# Mutational analysis of a minibinder against a DUF2299 protein

The target was a DUF2299 domain-containing protein from *Candidatus* Nanopusillus sp., possibly a single domain of it: MKARFFFEALGSPKDFITQFLNKLLEDIKQFEGLEITNYKIEEPIEREIEVNGKKIKMWSSFLELEGSPKDFQSLLDFILMFSPSHIEIEGIKKIEFTKDELNNMLNAISARILQLTTVINDLNAKNQLLLHHLEKVAPRLAQQFKSKPEFKRKQ

The starting design was a 66-residue minibinder: MTREEIEERILEAMENISFVLSPSSPDFVVFRFDEEPEDEEDEIIQLIAAGLLKRIALEILAERLQ

Predicted starting complex, target first:
């Protein structure tokens, strides 16, 4: 089994993006169960966004990684741990799991989803508190960041 | 200080914060303040600026998921 992974980063300044991706690569090298055969960190590409009439520069880059996972469980553990933005898999044959192996994998996926849901809910709550306080001290800026109604209707 | 002056201070502080948005980061965003705050008011301005960058970063990520 051969796999290619892409890990995205967006931010500023340019060197901080590259630093983050290099740190990520070093963490990936410590992961047991994936043999890395090739990697490349792309040169960051500039983006601009406008906030209240002021332009903020951002940089976009990604880490491209090639590797051979030990088995499917290791591939799943890797994906759940490092959250690649894109995955390409080749050389897959039939894969068989015991009941216990399948249960463990499904529970790991469920646990990761619950963890991410908790982070999202916490960030949303903190964002609403920030916006509330921002409206008091910087109302023109606050108008640019108000949440859309559809964001609040998934309850 | 006027509200307009506060807004400009917040926007300027945003330019001095290093950040990375990535799904591969535990909290999706990593920050580094490039300058030490001069006093408590400056620290509050920096924290508000970091919060706004985090909001912008999460909005960009949400657009990619659609």

The starting site had three parts. The binder's first strand paired with the backbone of target L10 and S12, beside target F16 and F20. The following loop reached target F82 and S83. The binder's two helices covered a largely hydrophobic surface including target L130, L134, L141 and F145.

All structures and outcomes described here were predicted computationally, and none was tested by experiment. Each step mutated the working design, meaning the best design up to that point.

## The loop and helical contacts

Step 1 introduced S24G, which was predicted to diminish binding. The loop serine had rested against target L24 and hydrogen-bonded to the backbone of target F82 and S83. Glycine only grazed the latter pair, suggesting that the serine helped anchor the loop. The mutation was discarded.

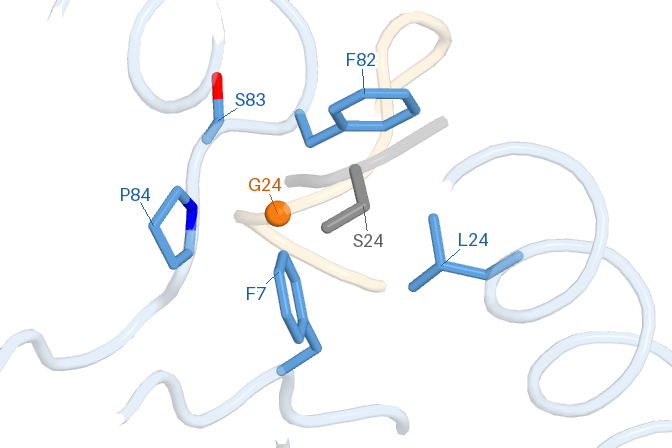
S24G near target L24, F82 and S83, with the old side chain in gray, the new in orange and target residues in blue. The close-ups each come from a single predicted structure, whose polar contacts are dashed; the description keeps to bonds found in a majority of the models.

In step 2, L11F left predicted affinity about the same. In the first helix, leucine had contacted target V51, K54 and L141, whereas phenylalanine met only K54. The contacts did not explain why this loss was tolerated. Leucine was retained.

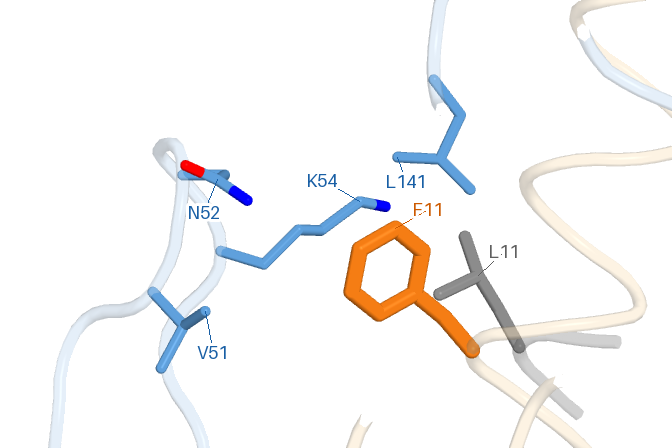
L11F beside target V51, K54 and L141.

I44E, in step 3, was predicted to boost binding. The isoleucine, in the second helix, had lacked a steady partner, but glutamate hydrogen-bonded to target H133, and binder I48 also settled against that histidine. A carboxylate probably suited this polar group better than a hydrocarbon did. The mutation entered the working design.

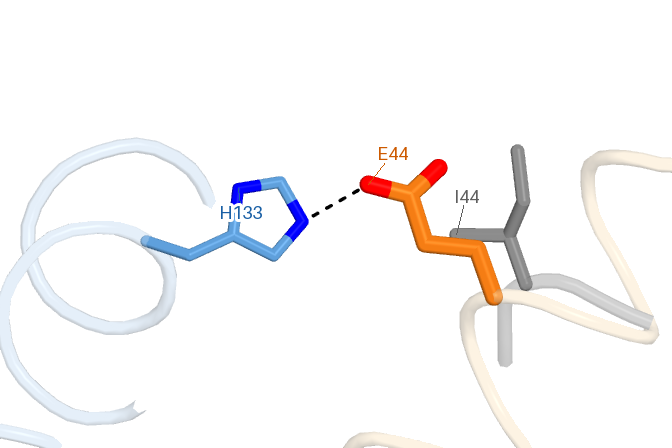
I44E beside target H133.

Step 4 combined E15Q/F28W and was predicted to be harmless, though without benefit. Glutamine in the first helix gave up a salt bridge to target K54. In the loop, tryptophan kept the contacts with target V119 and L123 and added L116. The effects may have cancelled or both been small, and neither mutation was kept.

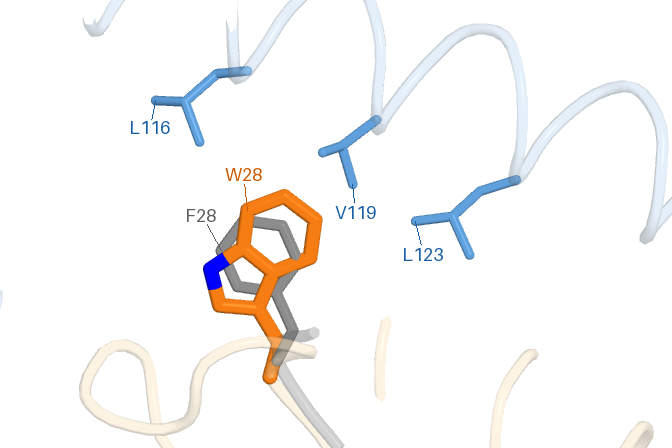
F28W with target L116, V119 and L123.

## The paired strand and its surroundings

Predicted affinity was higher after step 5, V20A/L21F, and both strand mutations were carried forward. Alanine still touched target F16 and F20 but no longer I17. Phenylalanine, like leucine, lay against target L10 and shared a backbone hydrogen bond with it, while binder V30 gained contact with target F20. The strands may have seated more snugly, although the pairing left individual contributions unresolved.

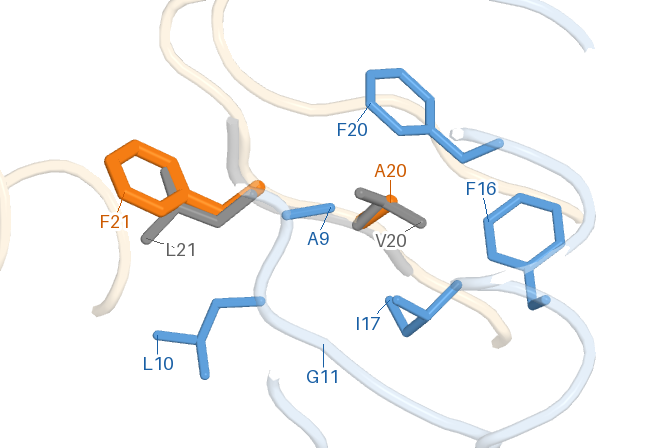
V20A/L21F with target L10, F16, I17 and F20.

F21K, in step 6, was predicted to diminish binding sharply and was rejected. The backbone hydrogen bond to target L10 survived, but the packing against it vanished, and binder S24 and S25 lost contacts too. Strand pairing alone thus seemed insufficient without a hydrophobic side chain to cover target L10.

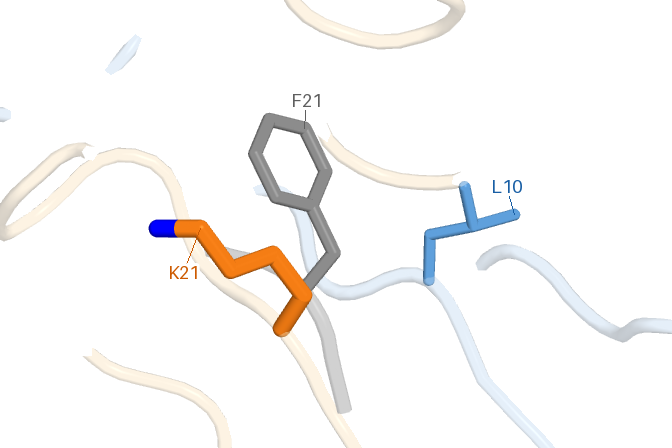
F21K beside target L10.

Step 7, F28I/G51Y, was far inferior by the score. Isoleucine lost the loop's contact with target L123. In the second helix, tyrosine pressed on target L130, which glycine had only brushed, and hydrogen-bonded to target N127. However, binder I48 left target L130 and binder F21 stopped packing against target L10, so the added bulk may have displaced the binder. Both mutations were dropped.

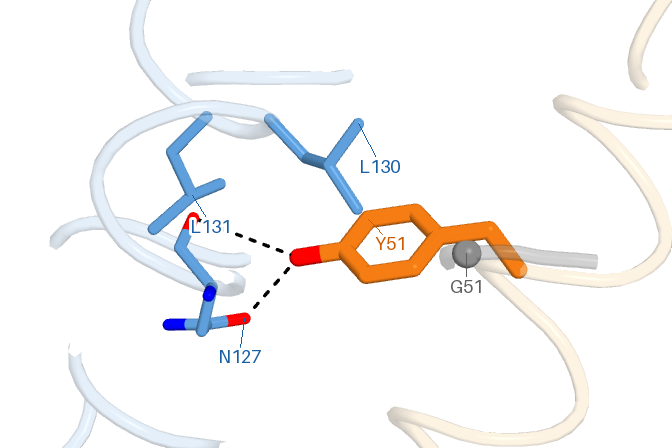
G51Y with target N127, L130 and L131.

In step 8, S24W/Q66W was predicted to be harmful and was set aside. Binder W24 spread over target F20, L24, D27 and F82 but lacked serine's hydrogen bonds to the target backbone. The terminal W66 reached target F151, where glutamine had made only marginal contacts nearby. Together with S24G, this suggested that hydrogen bonding at position 24 mattered more than contact area.

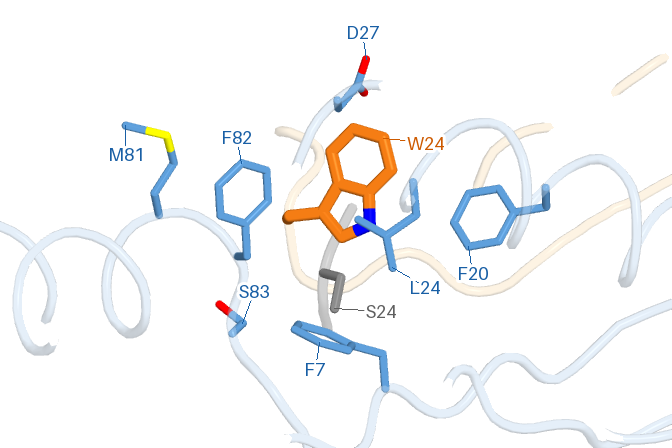
S24W among target F20, L24, D27, F82 and S83.

Step 9 tested F21V/V30F, and predicted affinity was lower. Valine preserved the backbone pairing but was apparently too short to pack against target L10. On the second strand, F30 added target F16 to the existing contact with F20. The lost packing echoed F21K, though either mutation could have contributed. The working design stood.

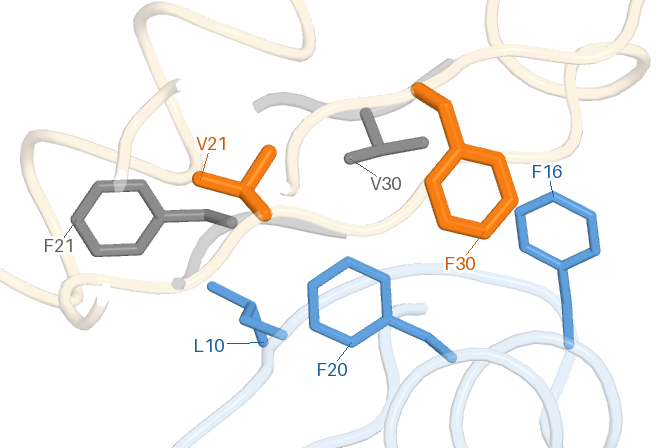
F21V/V30F with target L10, F16 and F20.

## The helical face

I6V/E59D, in step 10, was roughly equivalent by the score and was not adopted. Valine maintained the first helix's contact with target V137. In the second helix, the shorter aspartate still met target V51 but lost target P149 and the hydrogen bond to target N52, interactions that therefore appeared dispensable.

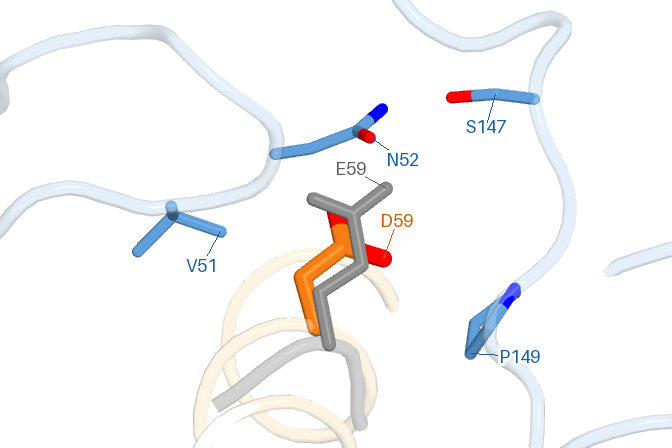
E59D near target V51, N52 and P149.

Step 11, L52M/R55S, had little effect on predicted affinity. Methionine exchanged target L130 for L141 while staying on L134 and F145. Serine replaced arginine's packing and its hydrogen bonds to the backbone of target F145 and S147 with a hydrogen bond to target N127. This stretch of the second helix seemed accommodating, but the original residues were kept.

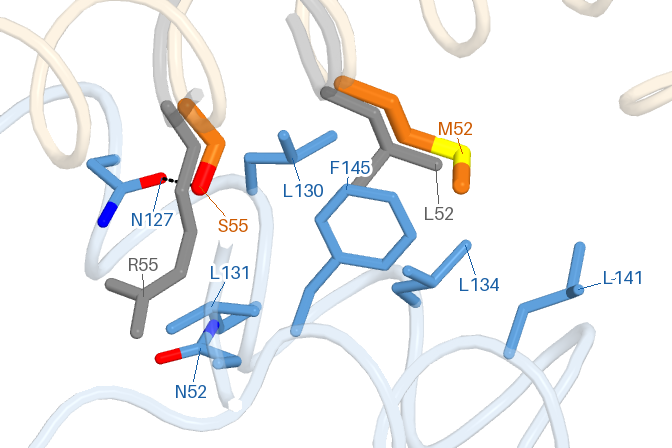
L52M/R55S with target N127, L130, L134, L141 and F145.

## The loop, strand and flanking helices

In step 12, F28R/E63Q was predicted to be helpful and became the working design. Whereas phenylalanine had leaned on target L123, arginine lay against target F20 and hydrogen-bonded to the backbone of target F82, a dual role suited to its long stem and polar tip. In the second helix, glutamine turned a glancing contact with target E50 into a hydrogen bond to its backbone, perhaps also easing charge repulsion. The loop's contacts shifted as well, with binder P23 engaging target E8 and L10 as binder S22 lost interactions. Neither mutation could be credited alone.

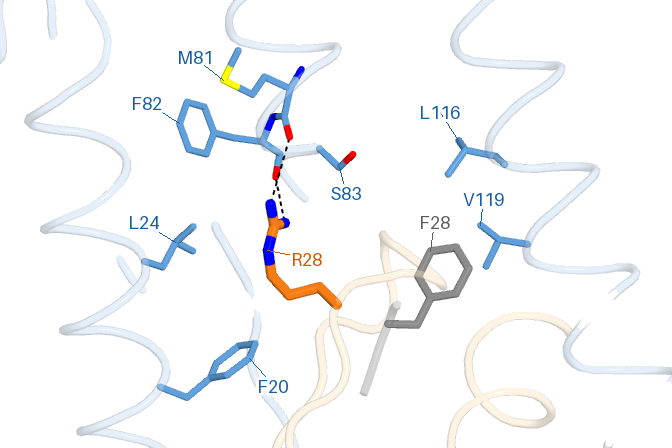
F28R among target F20, L24, F82 and S83.

A20W, in step 13, gave much lower predicted affinity and was discarded. Tryptophan touched target F16 and F20, as alanine had, but binder F21 lost its packing with target L10 and M58, and binder P23 left target L10. The large ring probably wedged the strand out of position.

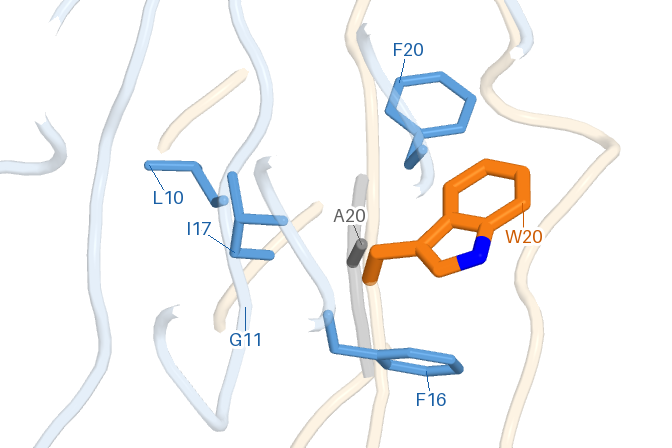
A20W with target L10, F16, I17 and F20.

Step 14, E7W/Q63R, was predicted to be very harmful. In the first helix, glutamate had formed a salt bridge with target R140 and contacted L141, while tryptophan met target K54 instead. Arginine lost glutamine's hydrogen bond to target E50. Binder I10 and L11 also left target L141, consistent with a displaced helix. The pair was rejected.

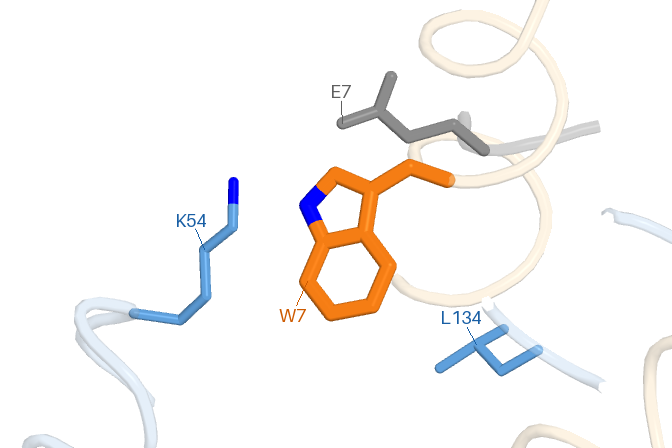
E7W with target K54 and L134, the old binder overlaid on the new pose.

S25D/D27E, in step 15, was superior by the score. Serine had scarcely reached target S83 and R112, but aspartate packed against the former and formed a salt bridge with the latter. Binder E27 preserved its predecessor's salt bridge to target R112 and contact with V119, and its longer side chain added a hydrogen bond to target Q115. The acidic loop probably complemented the target arginine, and both mutations were carried forward.

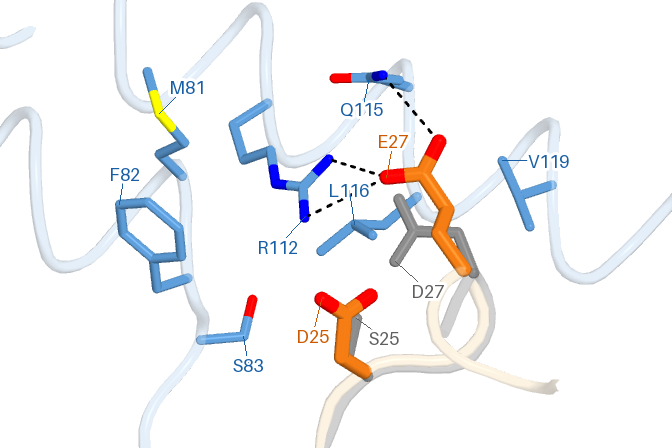
S25D/D27E with target S83, R112, Q115 and V119.

Step 16 placed G51L/L58Q in the second helix and was predicted to diminish binding greatly. Leucine made fuller contact with target L130 than glycine had, but glutamine abandoned target L123, and binder F21 and P23 lost some packing. As with G51Y, crowding at position 51 was plausible but confounded by a second mutation. Neither change was kept.

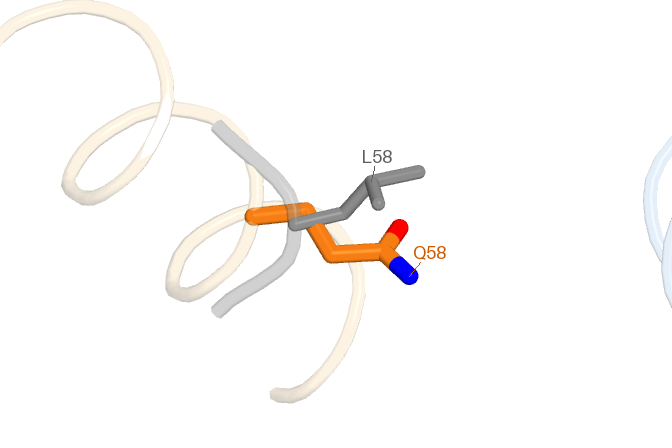
L58Q, with the old binder overlaid on the new pose and no target residue near enough to draw.

With A20V/L61F in step 17, predicted affinity was far lower. Valine regained target I17, and phenylalanine extended from a previously unengaged position in the second helix to target E8 and L10. Meanwhile, binder F21 lost its packing with target L10 and M58, and binder P23 left target E8. Either larger residue may have crowded the strand, and the pair was discarded.

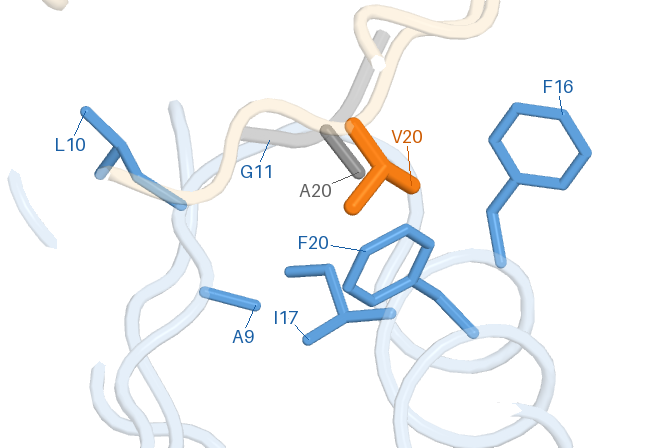
A20V with target L10, F16, I17 and F20.

## The complete interface

The best design came from step 15 and carried V20A/L21F/S25D/D27E/F28R/I44E/E63Q. Its predicted affinity was far higher than that of the start, and its interface was modelled with confidence.

Final sequence: MTREEIEERILEAMENISFAFSPSDPERVVFRFDEEPEDEEDEEIQLIAAGLLKRIALEILAQRLQ

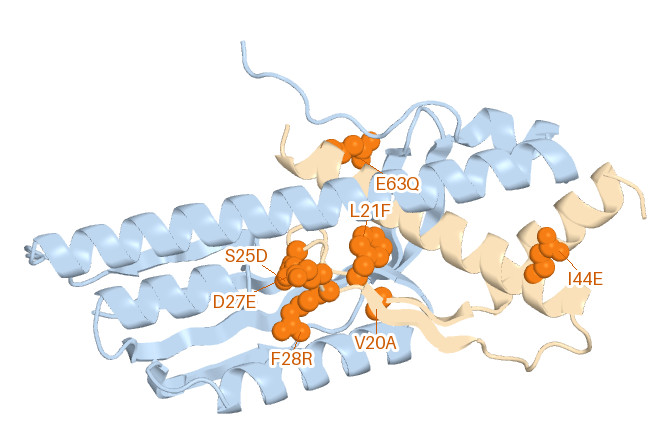
The final complex, with the target in pale blue, the binder in pale orange and side chains differing from the start as orange spheres.

The predictions favored a binder strand paired with target S12 and L10 through positions 19 and 21. They preferred a small residue at 20, facing target F16 and F20, and a large hydrophobic one at 21, covering target L10 and M58.

In the binder loop, they favored serine at 24 for hydrogen bonding near target S83 and acidic residues at 25 and 27 around target R112. Arginine at 28, adopted together with Q63, lay on target F20 and L24 and formed a salt bridge with target D27 in the final model.

On the helices, the favored design kept hydrophobic residues against target L123, L130, L134, L141 and F145. Polar partners bordered them: binder E7 for target R140, binder E44 for target H133 and binder Q63 for the backbone of target E50.

The clearest changes to avoid were tryptophan at binder position 20, lysine at 21 and glycine at 24. Paired mutations also argued, less directly, against bulk at 24 or 51 and against giving up the polar contacts of 7 and 63. Larger side chains often gained local contacts while predicted binding fell, apparently because they disturbed contacts already in place.